Biochemist: The target is a bacterial PPC domain-containing protein: MLAIPAANGIECYMISFRRGELIIEELRKFLKEKNIDAGVFTSGIGSFDICNLHAITSTGLPPVDKYYNLEGPVEVGSLGGSVAGGEPHIHVVVSDPPNDKVYVGHLEPGSRCCYRVEVGLIAFKGVKTTRVTDERTGLIDIVEA

The starting minibinder is: SKSPFGFASDEQQASNLRANLRNLREQLSKYGPDDEDLAHYYAKKNLRSKIADTQKNLAGSEARIAQ

Predicted complex (target, then binder):
């Protein structure tokens, strides 16, 4: 287990996406503009009209993933995750109400806000991190940079 | 080859990388050749990048198996 202290304090943001904004792409721009390396996303809610995500289908190594592209009304019940190395890593719990299905997984690029998406960000000031992939296992871990 | 400490063997790694490659290509195939939607552009770009990375890792695993 690795625990990284926020010893230099925090900055908090209330982030609101407008209709037509791309979630991952706008977060990448914001994190770069604000020079945010590390943080956590919390209490995300809203709606998508395009939701791209992936989820695990096995417990072995390397992981095997299934990819989804949901187009139409998608309700966002949970949107949260972390920032490491200035890169957002977001999981969602969403529903597809026309089909009465729920999806959980890693939010992918090309996902688009329908009516609104709102999420908190707690940025850890002065913390430098990155994600390292073990090429033999395919596992990705946060490390201090 | 197998690792006594839980690391993936080259054969297991290759098998799982092939499964991922198939899944990624299947997902990419859902987009039309003339699709110019901006959200689809970023989705396709992301999938192509993951396919390229997966192909590279698979080639590495296959080369180690062949030795």
């Amino acid at each position: 287990m690795l625990a990284i202290p926020a010893a230099n304090g925090i900055e908090c943001y209330m982030i609101s996406f407008r209709r037509g904004e791309l979630i991952i792409e706008e977060l990448r721009k914001f994190l770069k503009e604000k020079n945010i390396d590390a943080g956590v996303f919390t209490s995300g809610i809203g709606s998508f009209d395009i939701c791209n995500l992936h989820a695990i289908t096995s417990t072995g190594l390397p992981p095997v993933d299934k990819y989804y592209n949901l187009e139409g009304p998608v309700e966002v019940g949970s949107l949260g995750g972390s920032v490491a190395g200035g890169e957002p890593h977001i999981h969602v719990v969403v529903s597809d109400p026309p089909n009465d299905k729920v999806y959980v997984g890693h939010l992918e690029p090309g996902s688009r806000c329908c009516y609104r998406v709102e999420v908190g960000l707690i940025a850890f000031k002065g913390v430098k991190t990155t994600r390292v992939t073990d090429e033999r296992t395919g596992l990705i871990d946060i490390v201090e940079a | 080859s197998k690792s006594p400490f839980g690391f993936a063997s080259d054969e297991q790694q290759a098998s799982n990388l092939r499964a991922n490659l198939r899944n990624l290509r299947e997902q990419l195939s859902k987009y039309g050749p003339d699709d110019e939607d901006l959200a689809h552009y970023y989705a396709k770009k992301n999938l192509r990048s993951k396919i390229a990375d997966t192909q590279k890792n698979l080639a590495g695993s296959e080369a180690r198996i062949a030795q």

Structural biologist: All structures and outcomes here are computed predictions, unverified by measurement.

Biochemist: Suppose Q13->E/N16->W is introduced into the binder. What happens to binding?

Structural biologist: It probably weakens greatly. Originally, Q13 touches target P62 and hydrogen-bonds to the E135 backbone, while N16 bonds to the target backbone at L61 and P62. The mutant cannot be placed reliably. Tryptophan may be too bulky, but either edit could be responsible.

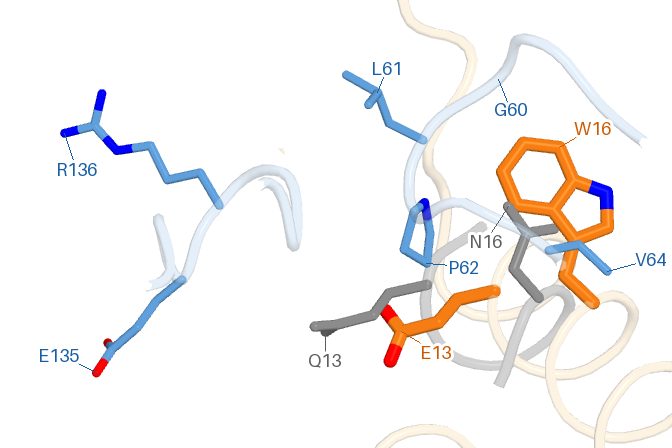
Q13->E/N16->W near target L61, P62 and E135, with old side chains gray, new ones orange and target residues blue. Here and below, any dashes link polar atoms that lie close in one sampled model; the text follows the consensus of the predictions, so the two can differ.

Biochemist: Is N16->Y alone expected to keep, gain or lose binding?

Structural biologist: It is likely to lose a great deal, and no dependable binding mode emerges. Asparagine fits against target P62 and V64 while bonding to that loop's backbone, which a large ring presumably cannot manage.

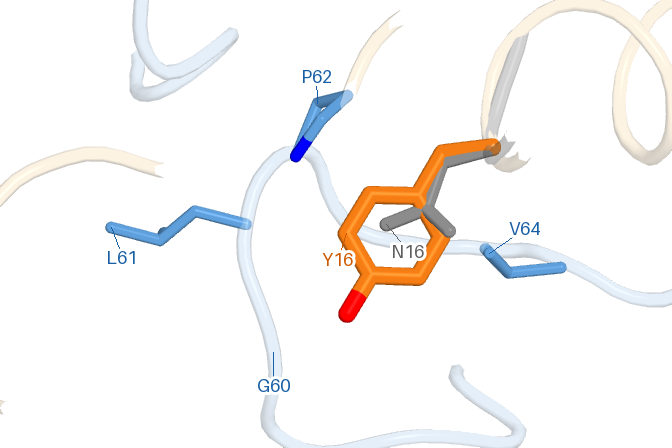
N16->Y, overlaid on the earlier pose, beside target L61, P62 and V64.

Biochemist: Is the N23->R mutant worse at binding than the running best?

Structural biologist: Yes, it is predicted to be far worse. N23 hydrogen-bonds to the backbone of target D65. Arginine may be too long to replace it, although the mutant's placement is too uncertain to tell.

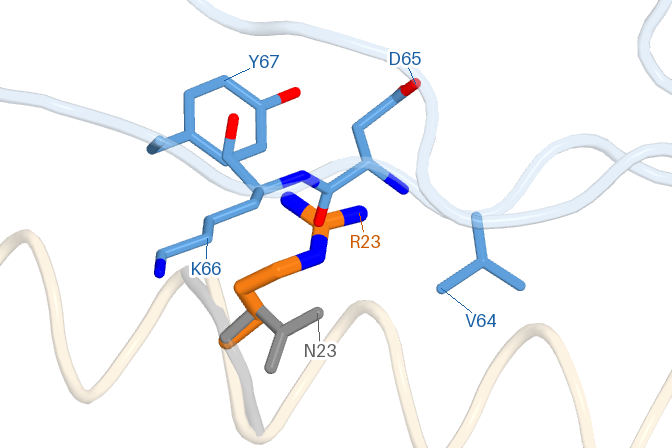
N23->R, overlaid on the earlier pose, beside target V64 to Y67.

Biochemist: Would you expect A8->V/Q27->L/A43->R to help the binder engage?

Structural biologist: No, it should hinder engagement severely, leaving no trustworthy arrangement. A8 originally rests on target L61, Q27 on target Y67, and A43 just reaches target N52, P109 and G110. Arginine could crowd that space, but its effect is not isolated.

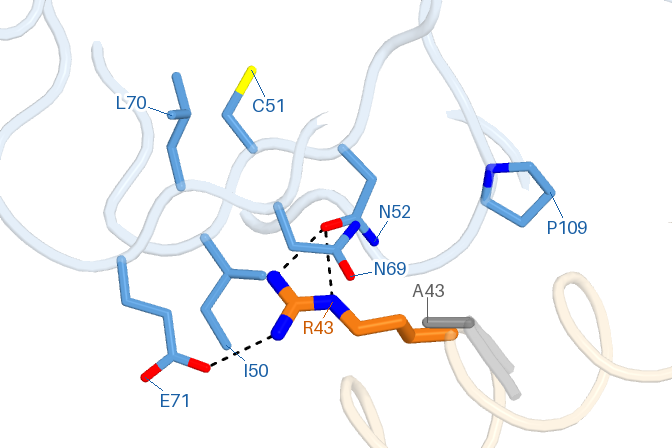
A43->R among target I50, N52, E71 and P109.

Biochemist: Would you expect Y42->Q to destabilise the complex?

Structural biologist: Yes, probably greatly, and the binder's position becomes uncertain. Y42, on the second helix, lies against target L22 and E25. Glutamine presumably cannot replace the ring's broad packing surface.

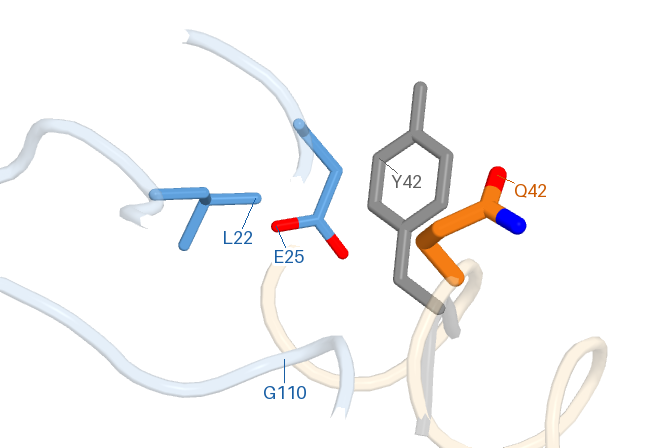
Y42->Q, overlaid on the earlier pose, near target L22, E25 and G110.

Biochemist: Could Q12->I cost the binder some grip?

Structural biologist: No, the predicted grip tightens, making this the running best. Q12 grazes target L61, whereas isoleucine has no lasting contact. Binder A19 gains packing against target V64, and binder N16 loses its bond to target L61. These contacts do not clearly explain the gain.

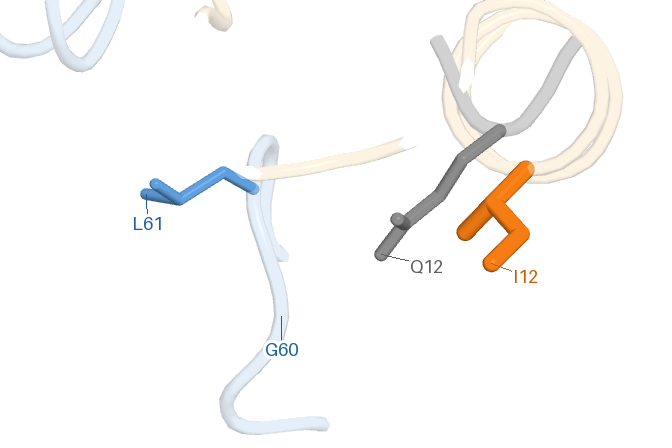
Q12->I near target G60 and L61.

Biochemist: Suppose N20->H/L24->I/K50->N is added. What happens?

Structural biologist: Binding probably weakens sharply, with no reliable fit. N20 normally bonds to the target backbone at P63 and D65. L24 and K50 lean on target Y67, and K50 forms a salt bridge with target E108. Disturbing any of these could contribute.

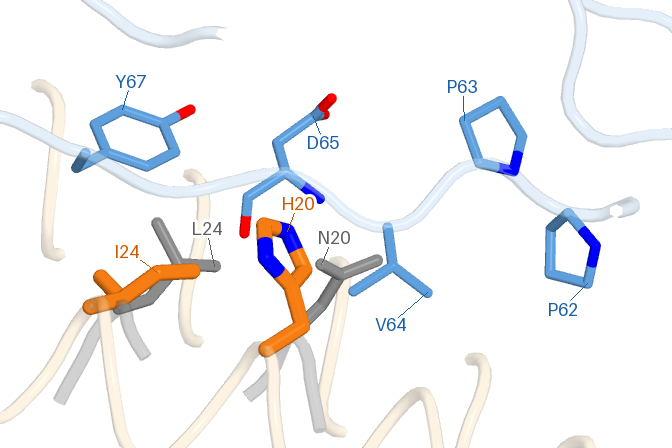
N20->H/L24->I near target P63, D65 and Y67.

Biochemist: Should N23->F/K50->T keep, gain or lose binding?

Structural biologist: It is likely to lose heavily, and its placement is unresolved. Phenylalanine cannot reproduce the side-chain hydrogen bond to target D65, and threonine has no charge to pair with target E108. Their separate costs are unknown.

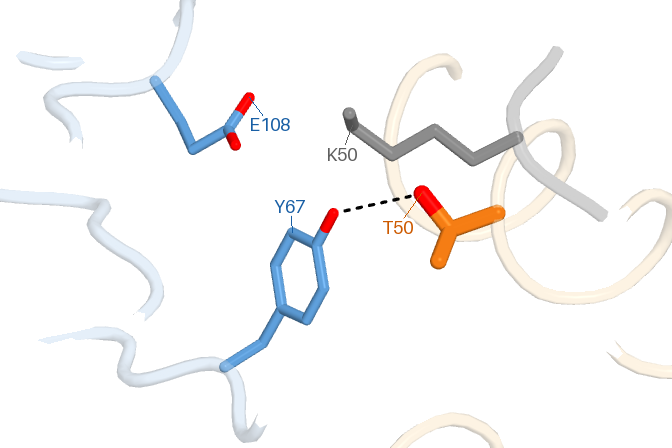
K50->T beside target Y67 and E108.

Biochemist: Is F5->Y/Q27->E/E36->S worse than the running best?

Structural biologist: No, it is predicted to be about equivalent, and is not carried forward. The ring at position 5 moves from target L61 and P62 to L139. E27 retains contact with target Y67 and adds a bond to the N69 backbone. Position 36 stays unengaged, while binder L38 loses its packing against target L22. Gains and losses may cancel.

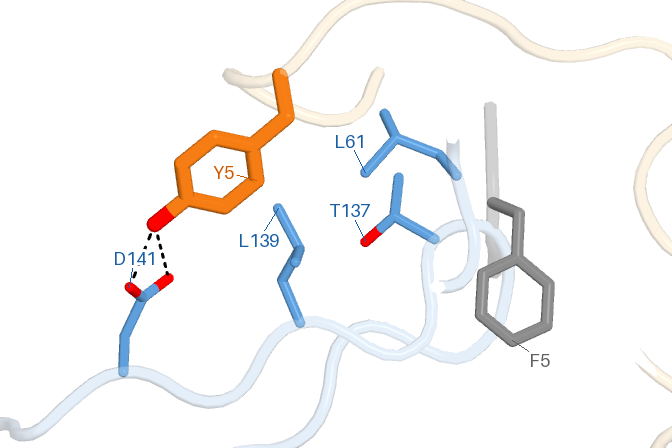
F5->Y, with the old binder overlaid on the new pose, near target L61 and L139.

Biochemist: Would you expect K50->M to help engagement?

Structural biologist: No, it should hinder it. Methionine preserves the packing against target Y67 but loses the salt bridge to E108. The charge therefore seems useful, and a new bond from binder Y31 to target N69 apparently does not compensate.

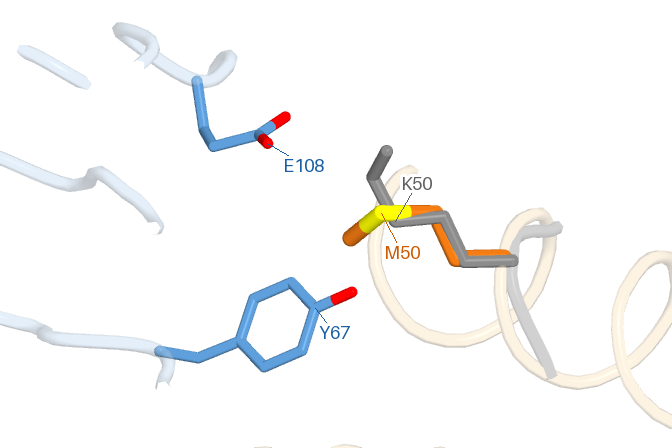
K50->M beside target Y67 and E108.

Biochemist: Would N16->R/N20->V/N46->Q destabilise the complex?

Structural biologist: Yes, probably severely, with no credible binding mode. N16 and N20 bond to the target backbone, while N46 bonds to target E108 and touches P109. These short amides may supply just the reach required, though no single edit can be blamed.

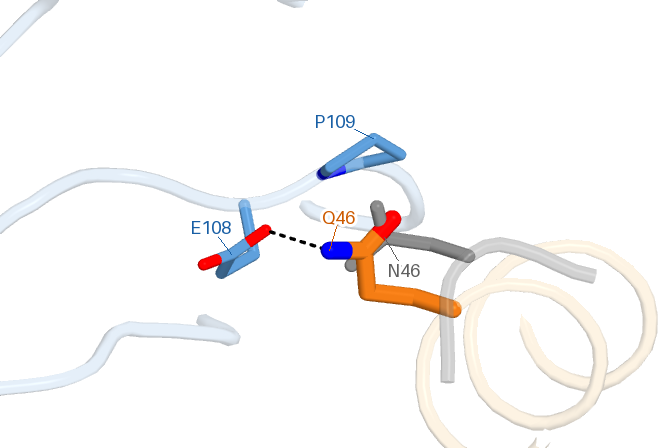
N46->Q beside target E108 and P109.

Biochemist: Could A8->Y/A39->G cost some grip?

Structural biologist: Yes, the modelled grip loosens greatly. Tyrosine makes fuller contact with target L61, and binder Y31 gains a bond to target N69. But where A39 sits against target G110, glycine only skims G110 and L22. Losing that methyl may weaken both packing and helix, although Y8 could also contribute.

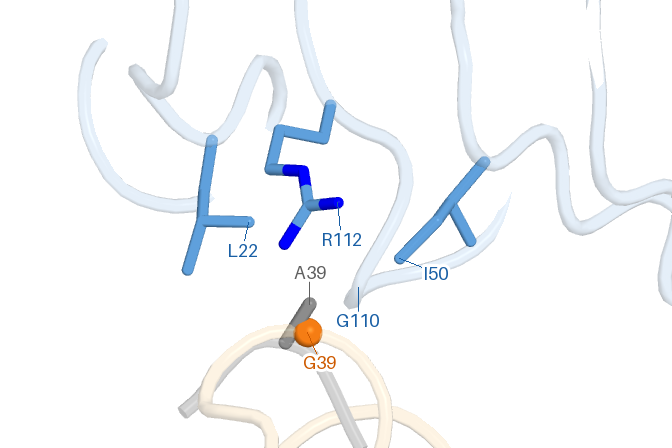
A39->G near target L22, G110 and R112.

Biochemist: Suppose F5->H/N23->L is introduced. How does binding respond?

Structural biologist: It probably weakens. Histidine gives up phenylalanine's packing against target L61 and P62. Leucine loses the bond to the target D65 backbone and merely brushes V64 and D65. Either loss could matter.

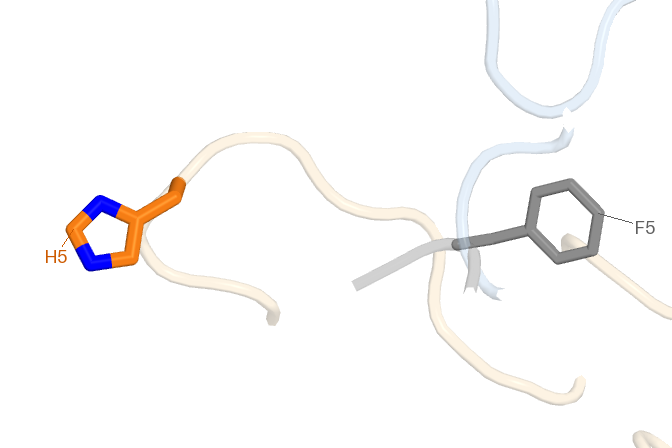
F5->H, with the old binder overlaid on the new pose and no target residue near enough to draw.

Biochemist: Is P4->K/F7->Y/L24->K expected to keep, gain or lose binding?

Structural biologist: It is likely to lose much of it. Position 4 loses its faint target contact, and the ring at 7 shifts from target R136 to T137. K24 still meets target Y67, now joined by binder L47, while binder A19 leaves target V64. Burying lysine's charge might be costly, but the contacts leave the cause unclear.

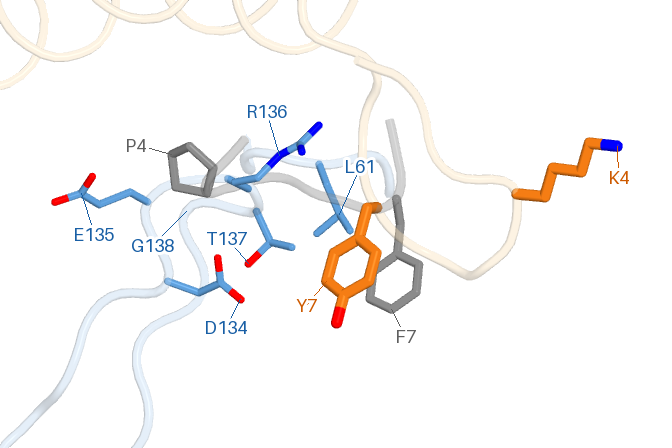
P4->K/F7->Y near target L61 and D134 to G138.

Biochemist: Is N46->K worse than the running best?

Structural biologist: Yes, it is predicted to be far worse. A salt bridge replaces the hydrogen bond to target E108, but the binder shifts. Its N16 and L17 lose hold of target P62, despite new contacts elsewhere with target Y67, N69 and P109. The longer side chain seems to push the interface out of register.

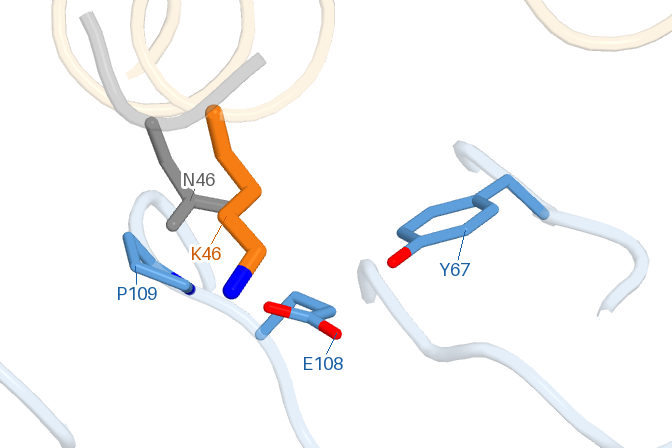
N46->K near target Y67, E108 and P109.

Biochemist: Would you expect F7->D/L17->F/N57->F to help engagement?

Structural biologist: Yes, it should help, and it becomes the running best. F17 keeps target P62 and also reaches T137. Position 57, previously unengaged, now covers target T133, E135 and G138. D7 gives up packing against target R136, but binder S3 bonds to target D134, and binder F5 gains target D134 and L139. The larger rings plausibly extend the interface, though the edits share the credit.

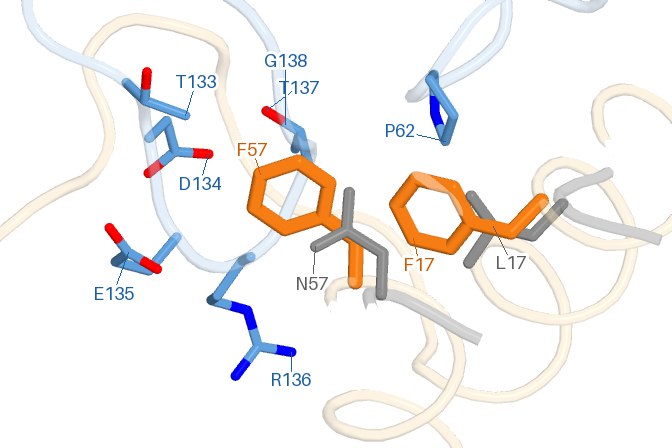
L17->F/N57->F near target P62 and T133 to G138.

Biochemist: Would I12->E/Q13->I destabilise the complex?

Structural biologist: No, it is likely stabilised, and both edits join the running best. Unlike isoleucine, E12 bonds to the target L61 backbone, and binder N16 regains its bond there. I13 settles against target R136 and T137, which glutamine only grazes. Target R136 also gains a salt bridge with binder D7 and a bond to the binder's A8 backbone. Closer nonpolar packing may support these polar contacts.

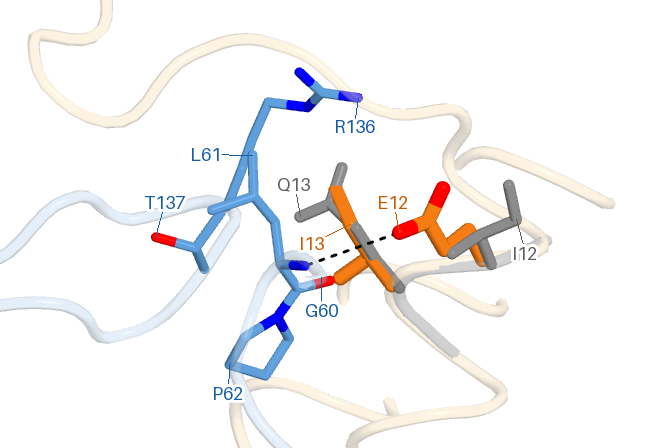
I12->E/Q13->I near target L61, R136 and T137.

Biochemist: Could S3->A cost some grip?

Structural biologist: No, the predicted grip stays about the same, and the running best is unchanged. The serine's bond to target D134 disappears, as does binder P4's contact with target D141, so both seem dispensable.

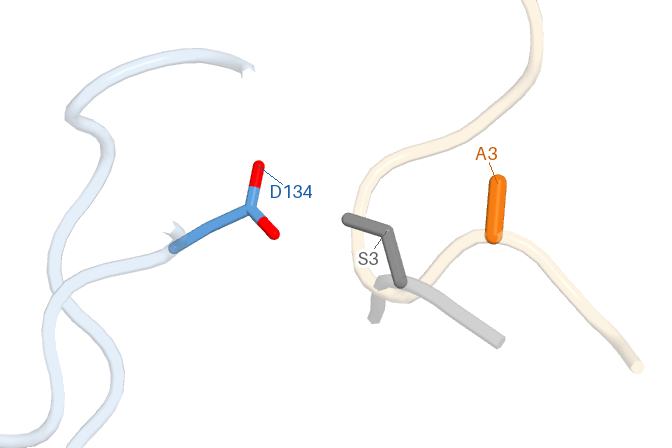
S3->A beside target D134.

Biochemist: Which design is best overall?

Structural biologist: The one carrying F7->D/Q12->E/Q13->I/L17->F/N57->F relative to the start. It is predicted to be far better, with a confidently modelled interface: SKSPFGDASDEEIASNFRANLRNLREQLSKYGPDDEDLAHYYAKKNLRSKIADTQKFLAGSEARIAQ

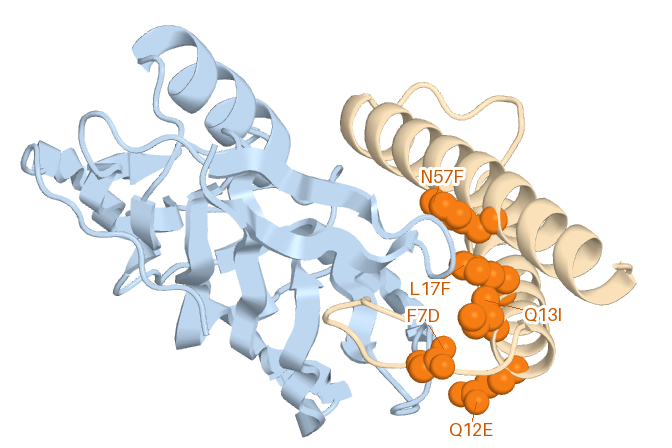
The whole final complex, with the target pale blue, the binder pale orange and side chains that differ from the start as orange spheres.

Biochemist: What does this target want from a binder?

Structural biologist: The predictions favor short amides at binder positions 16, 20 and 23, bonding to the target backbone between L61 and D65, although position 20 is never varied alone. On the second helix, they favor an aromatic ring at 42 against target L22 and E25, with asparagine at 46 and a positive charge at 50 facing target E108.

Around target T133 to G138, they favor hydrophobic side chains at binder 13, 17 and 57, with aspartate at 7 for target R136. Glutamate at 12 complements the target L61 backbone. These preferences are supported as combinations, while binder position 3 appears tolerant.

They disfavor large rings at binder 16, long basic side chains at 23 or 46, and removing the ring at 42 or the charge at 50. Even a new salt bridge seems a poor trade if it displaces the rest of the interface.